Editing a minibinder against TsaE

The target is the tRNA threonylcarbamoyladenosine biosynthesis protein TsaE, from Gemmatimonadota.

Target sequence: MPVAELTRDELVAWGRALGGRATGGAVITLSGDLGAGKTTLVQAIAAGLGVRDDVTSPTYGIAHRYESPRGPIWHFDLYRLRSAAELPQVGLDDALRSGGVVLIEWPEVAESSLPPSRVALRLEHMPGDVAKRRLHWTGAEA

Starting binder sequence: MKRYNYDEAKERFKELLKEAGIDYDEEIFEDFWNIIGVGGEISEDDLIWQFKEFIADYDRYLFRKRREQ

A model of the two together, with the target as the first chain:
């Protein structure tokens, strides 16, 4: 499983590169514990996609949509969902069919509903080295 | 570059929480410090980065704490 240990600036560069090569219909999931760097990484990916709006986690709203040169970008935060039974209500299926890029934070509740071709990103804290994060990924080139 | 030990980081954290409009509670700092896993001192730049990541997840942090107790 591919892995890298990245400083903040390296994580930003990594995320921008991923966003720059993402194509329509790409699904990118971000997992990791609280404060692990998901906000830094999401913002970097969005910048690589060409999003000019401020990117913030959707939290209470569950989903945000941003405009980009590549069409709509959907940004979900599924942390508050109790079960997969709630997924039809949040518009995930519509976003997945939209042909736009779909970014999903806290994807665990939805994993069985997501395409197997998705890019899956996981961030971990590095105890004793707060200047870095450990990033694992599948479904993406390094 | 200024580096903070635990007590100095706590005082800086209180200031950052106040700027964010969040009431300080010692349990919040203890959770923050344990989450980031500092083994000694932390630079100002790293503390601010870690704080911003923590605040971005603050609603989720509160949600998790309610579910734990």
């Amino acid at each position: 499983m591919p892995v890298a240990e990245l400083t903040r600036d390296e994580l930003v560069a990594w995320g921008r590169a991923l966003g720059g090569r993402a194509t329509g219909g790409a699904v990118i999931t971000l997992s990791g514990d609280l404060g692990a760097g998901k906000t830094t990484l999401v913002q970097a990916i969005a910048a690589g996609l060409g999003v000019r709006d401020d990117v913030t986690s959707p939290t209470y709203g569950i989903a945000h949509r941003y405009e980009s040169p590549r069409g709509p970008i959907w940004h979900f935060d599924l942390y508050r969902l109790r079960s997969a039974a709630e997924l039809p209500q949040v518009g995930l299926d519509d976003a997945l069919r939209s042909g736009g890029v779909v970014l999903i934070e806290w994807p665990e509740v939805a994993e069985s509903s997501l395409p197997p071709s998705r890019v899956a990103l996981r961030l971990e804290h590095m105890p004793g080295d707060v200047a870095k994060r450990r990033l694992h990924w599948t479904g993406a080139e390094a | 570059m200024k580096r903070y030990n635990y007590d100095e980081a706590k005082e800086r954290f209180k200031e950052l929480l106040k700027e964010a409009g969040i009431d300080y509670d010692e349990e919040i700092f203890e959770d923050f410090w344990n989450i980031i896993g500092v083994g000694g001192e932390i630079s100002e730049d790293d503390l601010i980065w870690q704080f911003k990541e923590f605040i971005a997840d603050y609603d989720r942090y509160l949600f998790r704490k309610r579910r734990e107790q």

All structures and outcomes here are computed, and none has been confirmed by experiment.

1. What does Phe63Tyr do to complex formation? In the starting design, our baseline, Phe63 of the binder's third helix rests against the target's Tyr79. Complex formation is predicted to be essentially unaffected. Tyrosine keeps that contact, and its hydroxyl seems to add nothing useful.

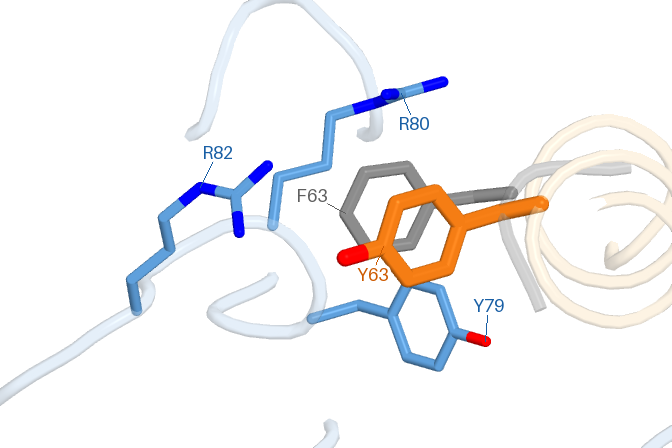
Phe63Tyr near the target's Tyr79, Arg80 and Arg82, with the old side chain gray, the new one orange and target residues blue. These views use one predicted model apiece and draw its polar contacts as dashes; the text follows the consensus of the predictions, so the two can differ.

2. If the baseline acquires Asp46Gln/Arg64Glu, which way would binding move? Both sit in helix 3, where Asp46 touches the target's Val130 and Ala131, and Arg64 meets its Leu34 and forms a salt bridge with its Asp33. Predicted binding stays about flat. Gln46 only grazes its partners, while Glu64 hydrogen-bonds to target Tyr79 and binder Phe54 reaches target Leu34. Gains may offset losses, or the salt bridge may be worth little.

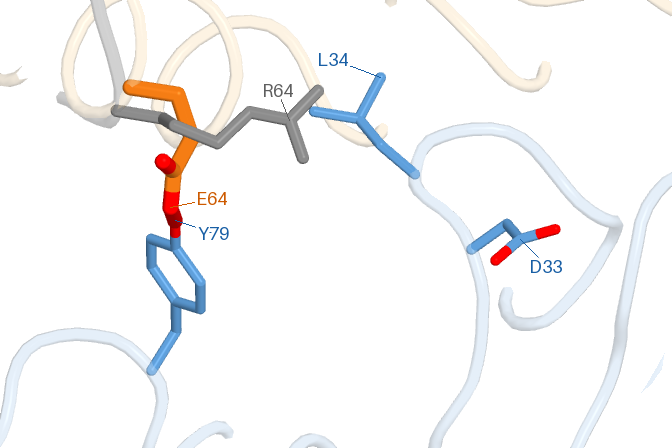
Arg64Glu with the target's Asp33, Leu34 and Tyr79.

3. Is it true that Val38Ile would impair recognition? Val38, in the binder's loop between helices 2 and 3, leans on the target's Val130. No, predicted recognition holds steady. Isoleucine makes the same hydrophobic contact, and its extra carbon finds no new partner.

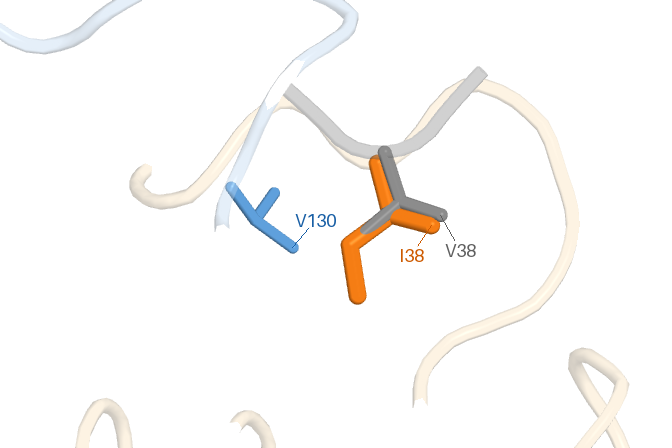
Val38Ile beside the target's Val130.

4. Does the Phe63Thr mutant gain or lose affinity? This edit removes the ring lying against the target's Tyr79. Neither: predicted affinity is roughly conserved. The smaller threonine still reaches Tyr79, which suggests that this position does not need an aromatic side chain.

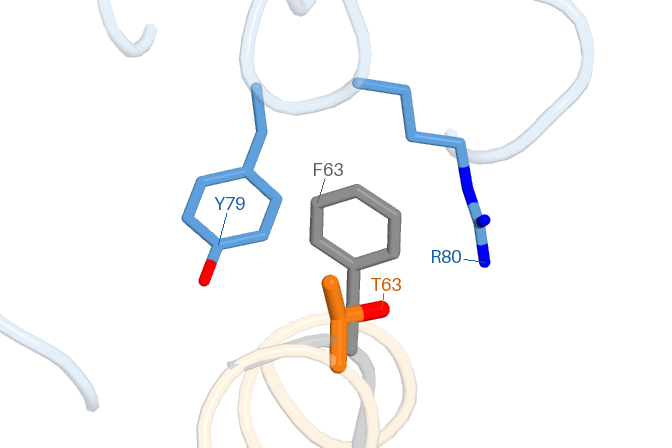
Phe63Thr near the target's Tyr79 and Arg80.

5. Assuming Gln50Tyr/Phe63Tyr is introduced, does binding drop? Gln50, in helix 3, hydrogen-bonds to the target's Arg133 and Val130 backbone, while Phe63 touches its Tyr79. No, binding is predicted to rise, and this mutant becomes the baseline. Tyr50 keeps the backbone bond and lays its ring against target His125 and Val130, whereas Tyr63 makes no lasting contact. Binder Asp46 gains a salt bridge to target Arg8, and binder Arg64 loses its own to Asp33. Since Phe63Tyr alone was neutral, Tyr50 probably supplies the gain by combining a hydrogen bond with more buried surface.

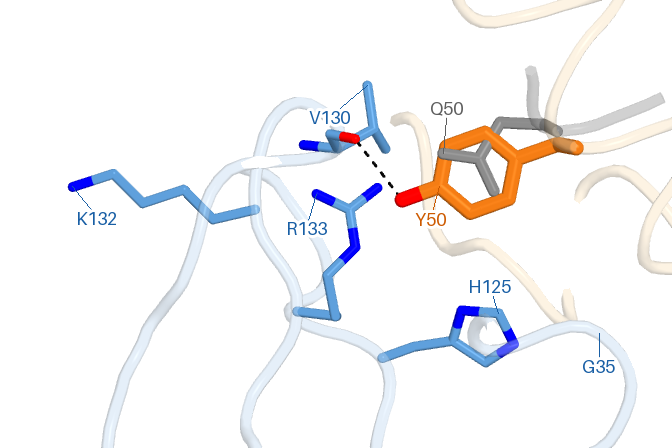
Gln50Tyr among the target's Gly35, His125, Val130, Lys132 and Arg133.

6. How does Ile36Val/Ala56Lys affect complex formation? Ile36, in helix 2, contacts the target's His125, and Ala56, in helix 3, just brushes its Thr39 and Thr59. Complex formation is predicted to be strongly disfavoured. The binder cannot be placed reliably, so there are no new contacts to read. A long, charged lysine may not fit where alanine did, or valine may weaken the packing at 36; the pair does not separate these explanations.

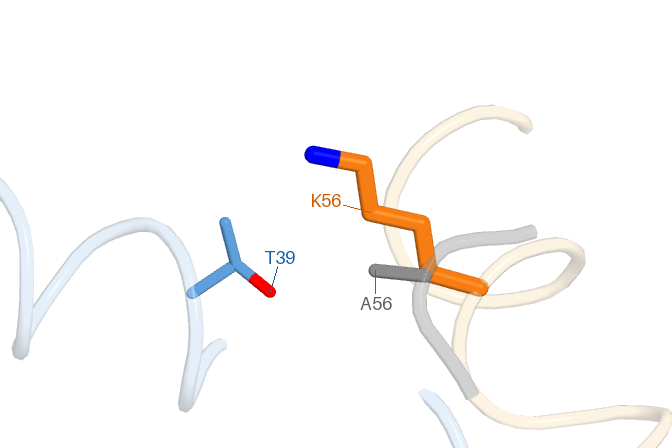
Ala56Lys next to the target's Thr39.

7. Were the baseline to acquire Arg3Tyr, where would binding go? Arg3 lies in a loop at the binder's N-terminus and has no persistent contact with the target. Upward, the prediction says, and Tyr3 is carried forward. It makes no lasting contact either, so the interface does not explain the gain. An indirect effect on the binder's fold or charge is possible.

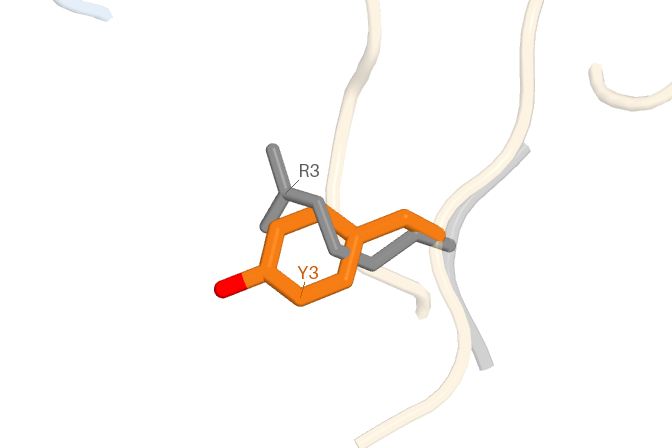
Arg3Tyr, with no target residue close enough to be drawn.

8. Would Ile35Ala/Val38Ala impair recognition? Ile35, in helix 2, sits against the target's His125, and the loop residue Val38 against its Val130. Yes, recognition is predicted to suffer. Both alanines only skim those partners. Binder Ile36 also leaves His125, and Tyr50 loses a hydrogen bond to target Arg133. This pair seems to give up packing with too little in return.

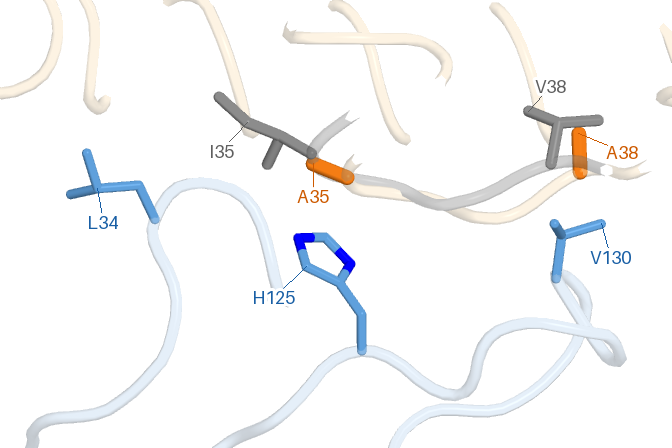
Ile35Ala/Val38Ala with the target's Leu34, His125 and Val130.

9. Is affinity gained or lost with Val38Asn/Ile42Tyr? Both of these binder loop residues press on the target's Val130. The mutant is predicted to lose affinity. Tyr42 keeps the contact, but Asn38 merely grazes target Gly128, and the backbone hydrogen bond from binder Gly37 to Gly128 disappears. A polar residue at 38 or a bulky ring at 42 may shift the loop unfavourably, though neither is tested alone.

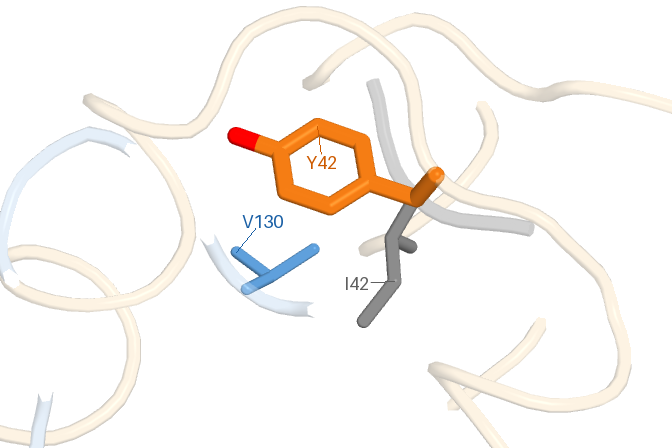
Ile42Tyr beside the target's Val130.

10. Suppose Ile35Ser/Val38Gly is introduced: is binding expected to fall? Ile35 and Val38 still contact the target's His125 and Val130, respectively. No, it is predicted to rise sharply, giving a new baseline. Ser35 lightly touches target His125 and Pro127, and Gly38 only brushes Pro127. Binder Phe32 now settles against target Leu34 and His125, although the Gly37 backbone bond and the Asp46 salt bridge are lost. Since alanines at these positions did harm, small size alone is not the explanation. Glycine's backbone freedom may let the loop and helix 2 reseat.

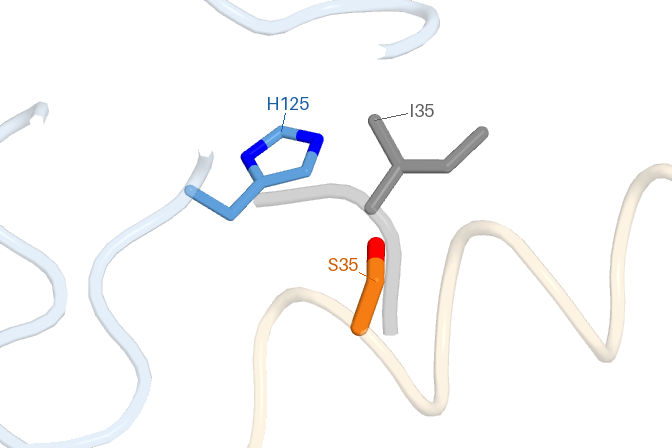
Ile35Ser near the target's His125, with the old binder laid onto the new pose.

11. What follows for complex formation from Glu53Phe? Glu53, in helix 3, nestles against the target's Gly35, Gly37 and Thr39, and hydrogen-bonds to its Thr40 side chain and the backbone of Lys38, Thr39 and Thr40. Complex formation is predicted to be heavily disfavoured, and no dependable bound arrangement emerges. This target stretch resembles a phosphate-binding loop, whose backbone NH groups suit an anion. A phenyl ring can accept none of the carboxylate's hydrogen bonds.

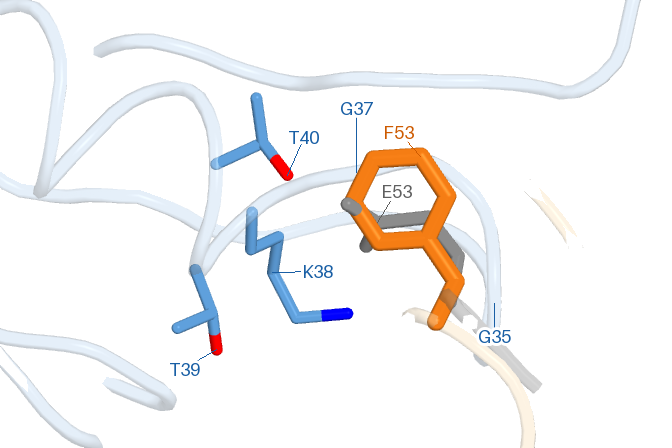
Glu53Phe with the target's Gly35, Gly37, Lys38, Thr39 and Thr40.

12. In which direction would Ser35Ala move binding? The binder's Ser35 makes only glancing contact with the target's His125 and Pro127. Probably nowhere, as predicted binding is about level. Ala35 rests on His125, and the serine hydroxyl appears dispensable. This mutant differs from the poorer Ile35Ala/Val38Ala mutant only in having glycine at 38, which points to Gly38 as the important part of the earlier gain.

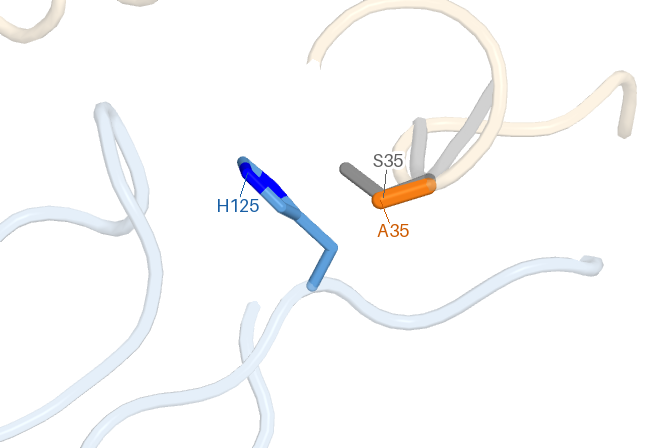
Ser35Ala beside the target's His125.

13. Is it true that Glu53Trp would impair recognition? Glu53 is the carboxylate cradled by the target's loop and helix start, from Gly35 to Thr40. True: recognition is predicted to be badly impaired, and the binder's position becomes uncertain. Tryptophan, like phenylalanine, is bulky and uncharged. Added hydrophobic surface apparently cannot replace an acceptor in this tight, polar site.

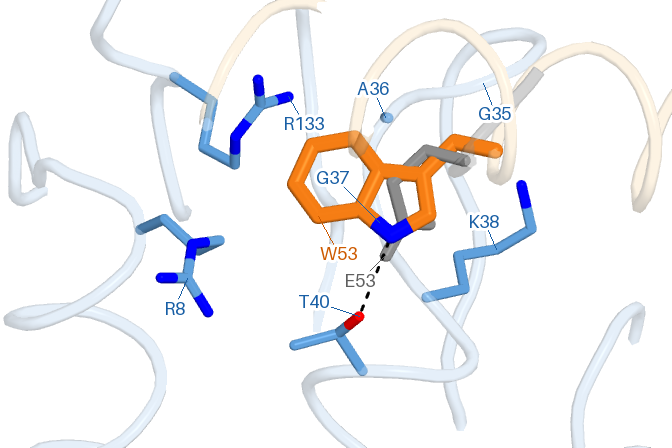
Glu53Trp among the target's Arg8, Gly35, Ala36, Gly37, Lys38, Thr40 and Arg133.

14. Does the Ile36Asn/Asp46Trp mutant gain or lose affinity? Ile36 now skims the target's His125, Met126, Pro127 and Val130, while Asp46 touches its Ala131. It loses a great deal of predicted affinity. Both new residues contact target Val130, but binder Tyr50 loses its packing and backbone bond there, and Trp49 leaves target Leu11. New polar contacts, including binder Asp45 with target Arg8, do not compensate. Either the bulk at 46 or the polarity at 36 could be unseating Tyr50.

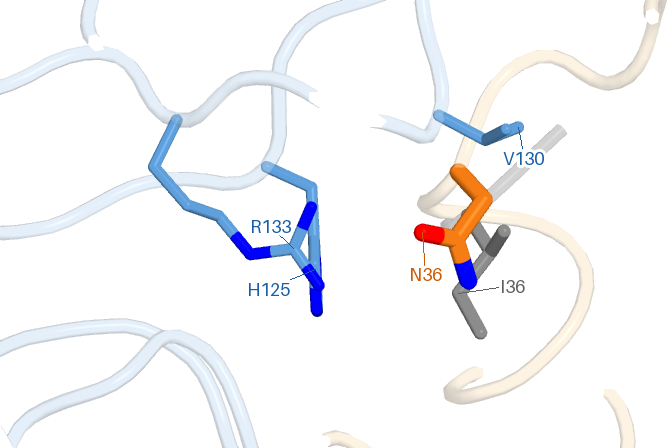
Ile36Asn with the target's His125, Val130 and Arg133.

15. If Tyr63Phe is introduced, does binding drop? In the current baseline, Tyr63 lies against the target's Tyr79 and Arg80. No, it is predicted to stay level, and Tyr63 is retained. Phenylalanine keeps the same partners, and binder Arg67 picks up a bond to the Arg80 backbone. Once again the hydroxyl at 63 seems unimportant.

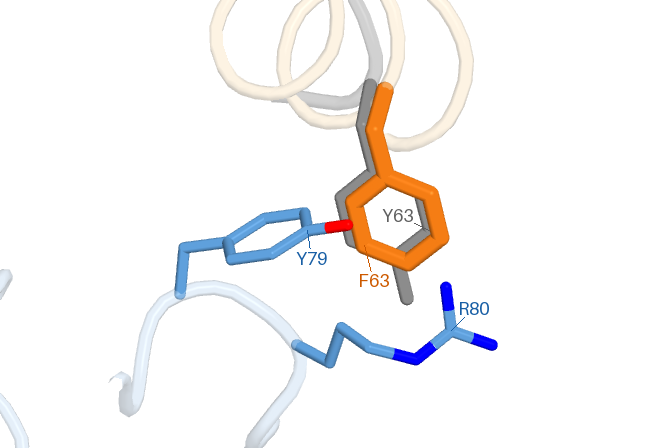
Tyr63Phe near the target's Tyr79 and Arg80.

16. What does Arg60Ile/Arg67Asp mean for complex formation? In helix 3, Arg60 forms a salt bridge with the target's Asp77 and lies along its Tyr79 and Trp106. Arg67 bonds to the target's Leu81 backbone and touches its like-charged Arg82. Complex formation is predicted to be much less favourable, with no trustworthy placement of the binder. Losing Arg60 is a plausible cause, since isoleucine cannot pair with an acid, but Asp67 may contribute.

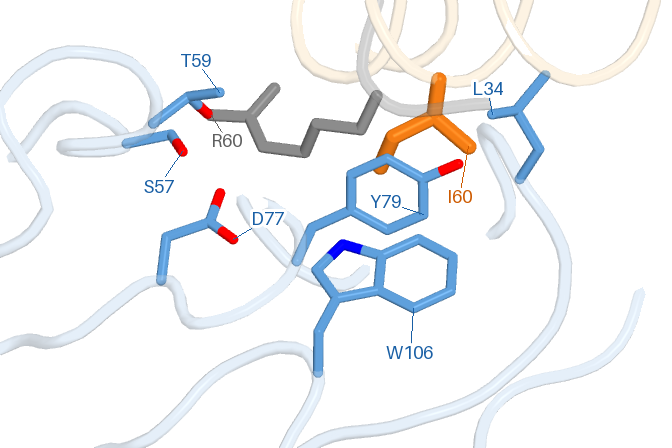
Arg60Ile among the target's Leu34, Ser57, Thr59, Asp77, Tyr79 and Trp106.

17. Which way would binding go if the baseline took on Tyr50Phe/Phe54Leu? Tyr50 contacts the target's His125, Val130 and Arg133, hydrogen-bonding to Arg133 and the Val130 backbone. Phe54, a helical turn away, touches target Leu34. Steeply downward, according to the prediction. Phe50 loses those hydrogen bonds and lies against target Gly35 and His125, while Leu54 keeps Leu34 and adds Gly35. Binder Phe32 and Trp49 also lose packing. The missing hydroxyl is a likely culprit, although the smaller residue at 54 could share the blame.

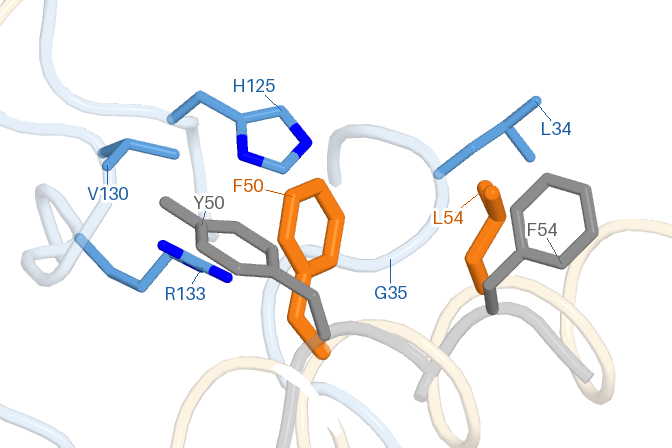
Tyr50Phe/Phe54Leu with the target's Leu34, Gly35, His125, Val130 and Arg133.

18. Would Ile36Tyr/Arg67Ser impair recognition? Ile36 lightly touches the target's His125, Met126, Pro127 and Val130, and Arg67 meets its Leu81 and Arg82. Yes, predicted recognition is severely impaired. Tyr36 presses on Val130, Ser67 makes no lasting contact, and binder Trp49 slips off target Leu11. Every mutant that replaces Ile36 has fared badly, hinting that its shape matters, but each carries a second edit.

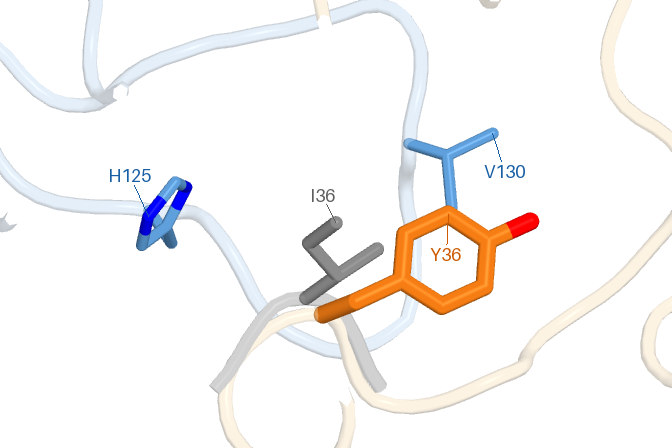
Ile36Tyr beside the target's His125 and Val130.

19. Does Arg67Gln gain or lose affinity against the baseline? Arg67, near the binder's C-terminus, bonds to the target's Leu81 backbone while sitting close to the positive charge of its Arg82. Neither, since predicted affinity is about the same. Gln67 only brushes Arg82, and binder Tyr61 loses a bond to target Lys38. Relief from repulsion may balance the lost bonds. This tolerance makes Ile60 and Tyr36 likelier causes of the earlier losses, though aspartate and serine at 67 are never tested alone.

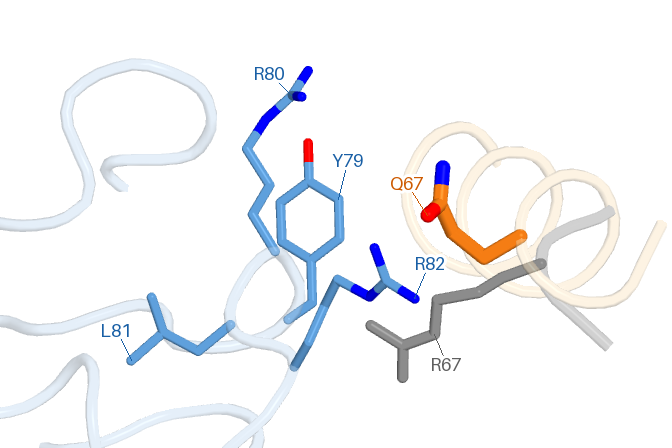
Arg67Gln near the target's Tyr79, Arg80, Leu81 and Arg82.

The best design overall is the tenth mutant, which carries Arg3Tyr/Ile35Ser/Val38Gly/Gln50Tyr/Phe63Tyr. It is predicted to bind far better than the starting design, through a confidently modelled interface.

Final binder sequence: MKYYNYDEAKERFKELLKEAGIDYDEEIFEDFWNSIGGGGEISEDDLIWYFKEFIADYDRYLYRKRREQ

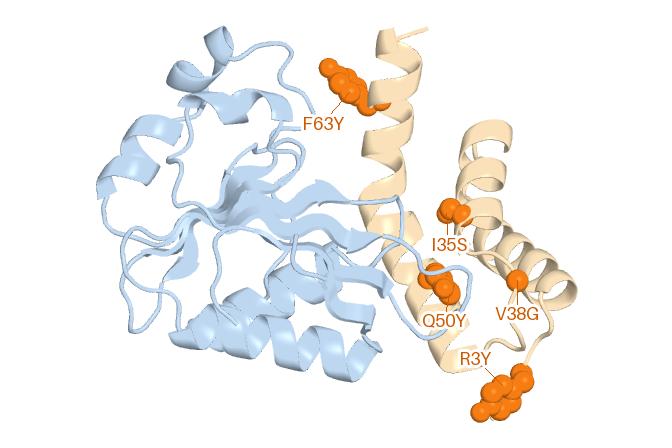
The whole final complex, with the target pale blue, the binder pale orange and side chains that differ from the start as orange spheres.

What does this target want from a binder? The predictions favor an interface built on helix 3, with a glutamate at 53 accepting hydrogen bonds from the target's Lys38 to Thr40. They favor tyrosine at 50, offering both a ring and a hydroxyl to the patch formed by target His125, Val130 and Arg133. Arginine at 60, paired with target Asp77, also looks worth keeping. Around these, the modelled binder sets Trp49 against target Arg8 and Leu11, Asp57 against Lys38, and Phe32, Phe54 and Tyr61 against Leu34, though their individual contributions are untested.

Beyond that helix, the predictions favor glycine at binder position 38, accompanied by serine or alanine at 35, and, for unexplained reasons, tyrosine at 3. Position 63 accepts phenylalanine, tyrosine or threonine, and 67 accepts glutamine. The clearest thing to avoid is an aromatic residue at 53. Paired edits also counsel against replacing Ile36, Tyr50 or Arg60, and against adding bulk at 42, 46 or 56.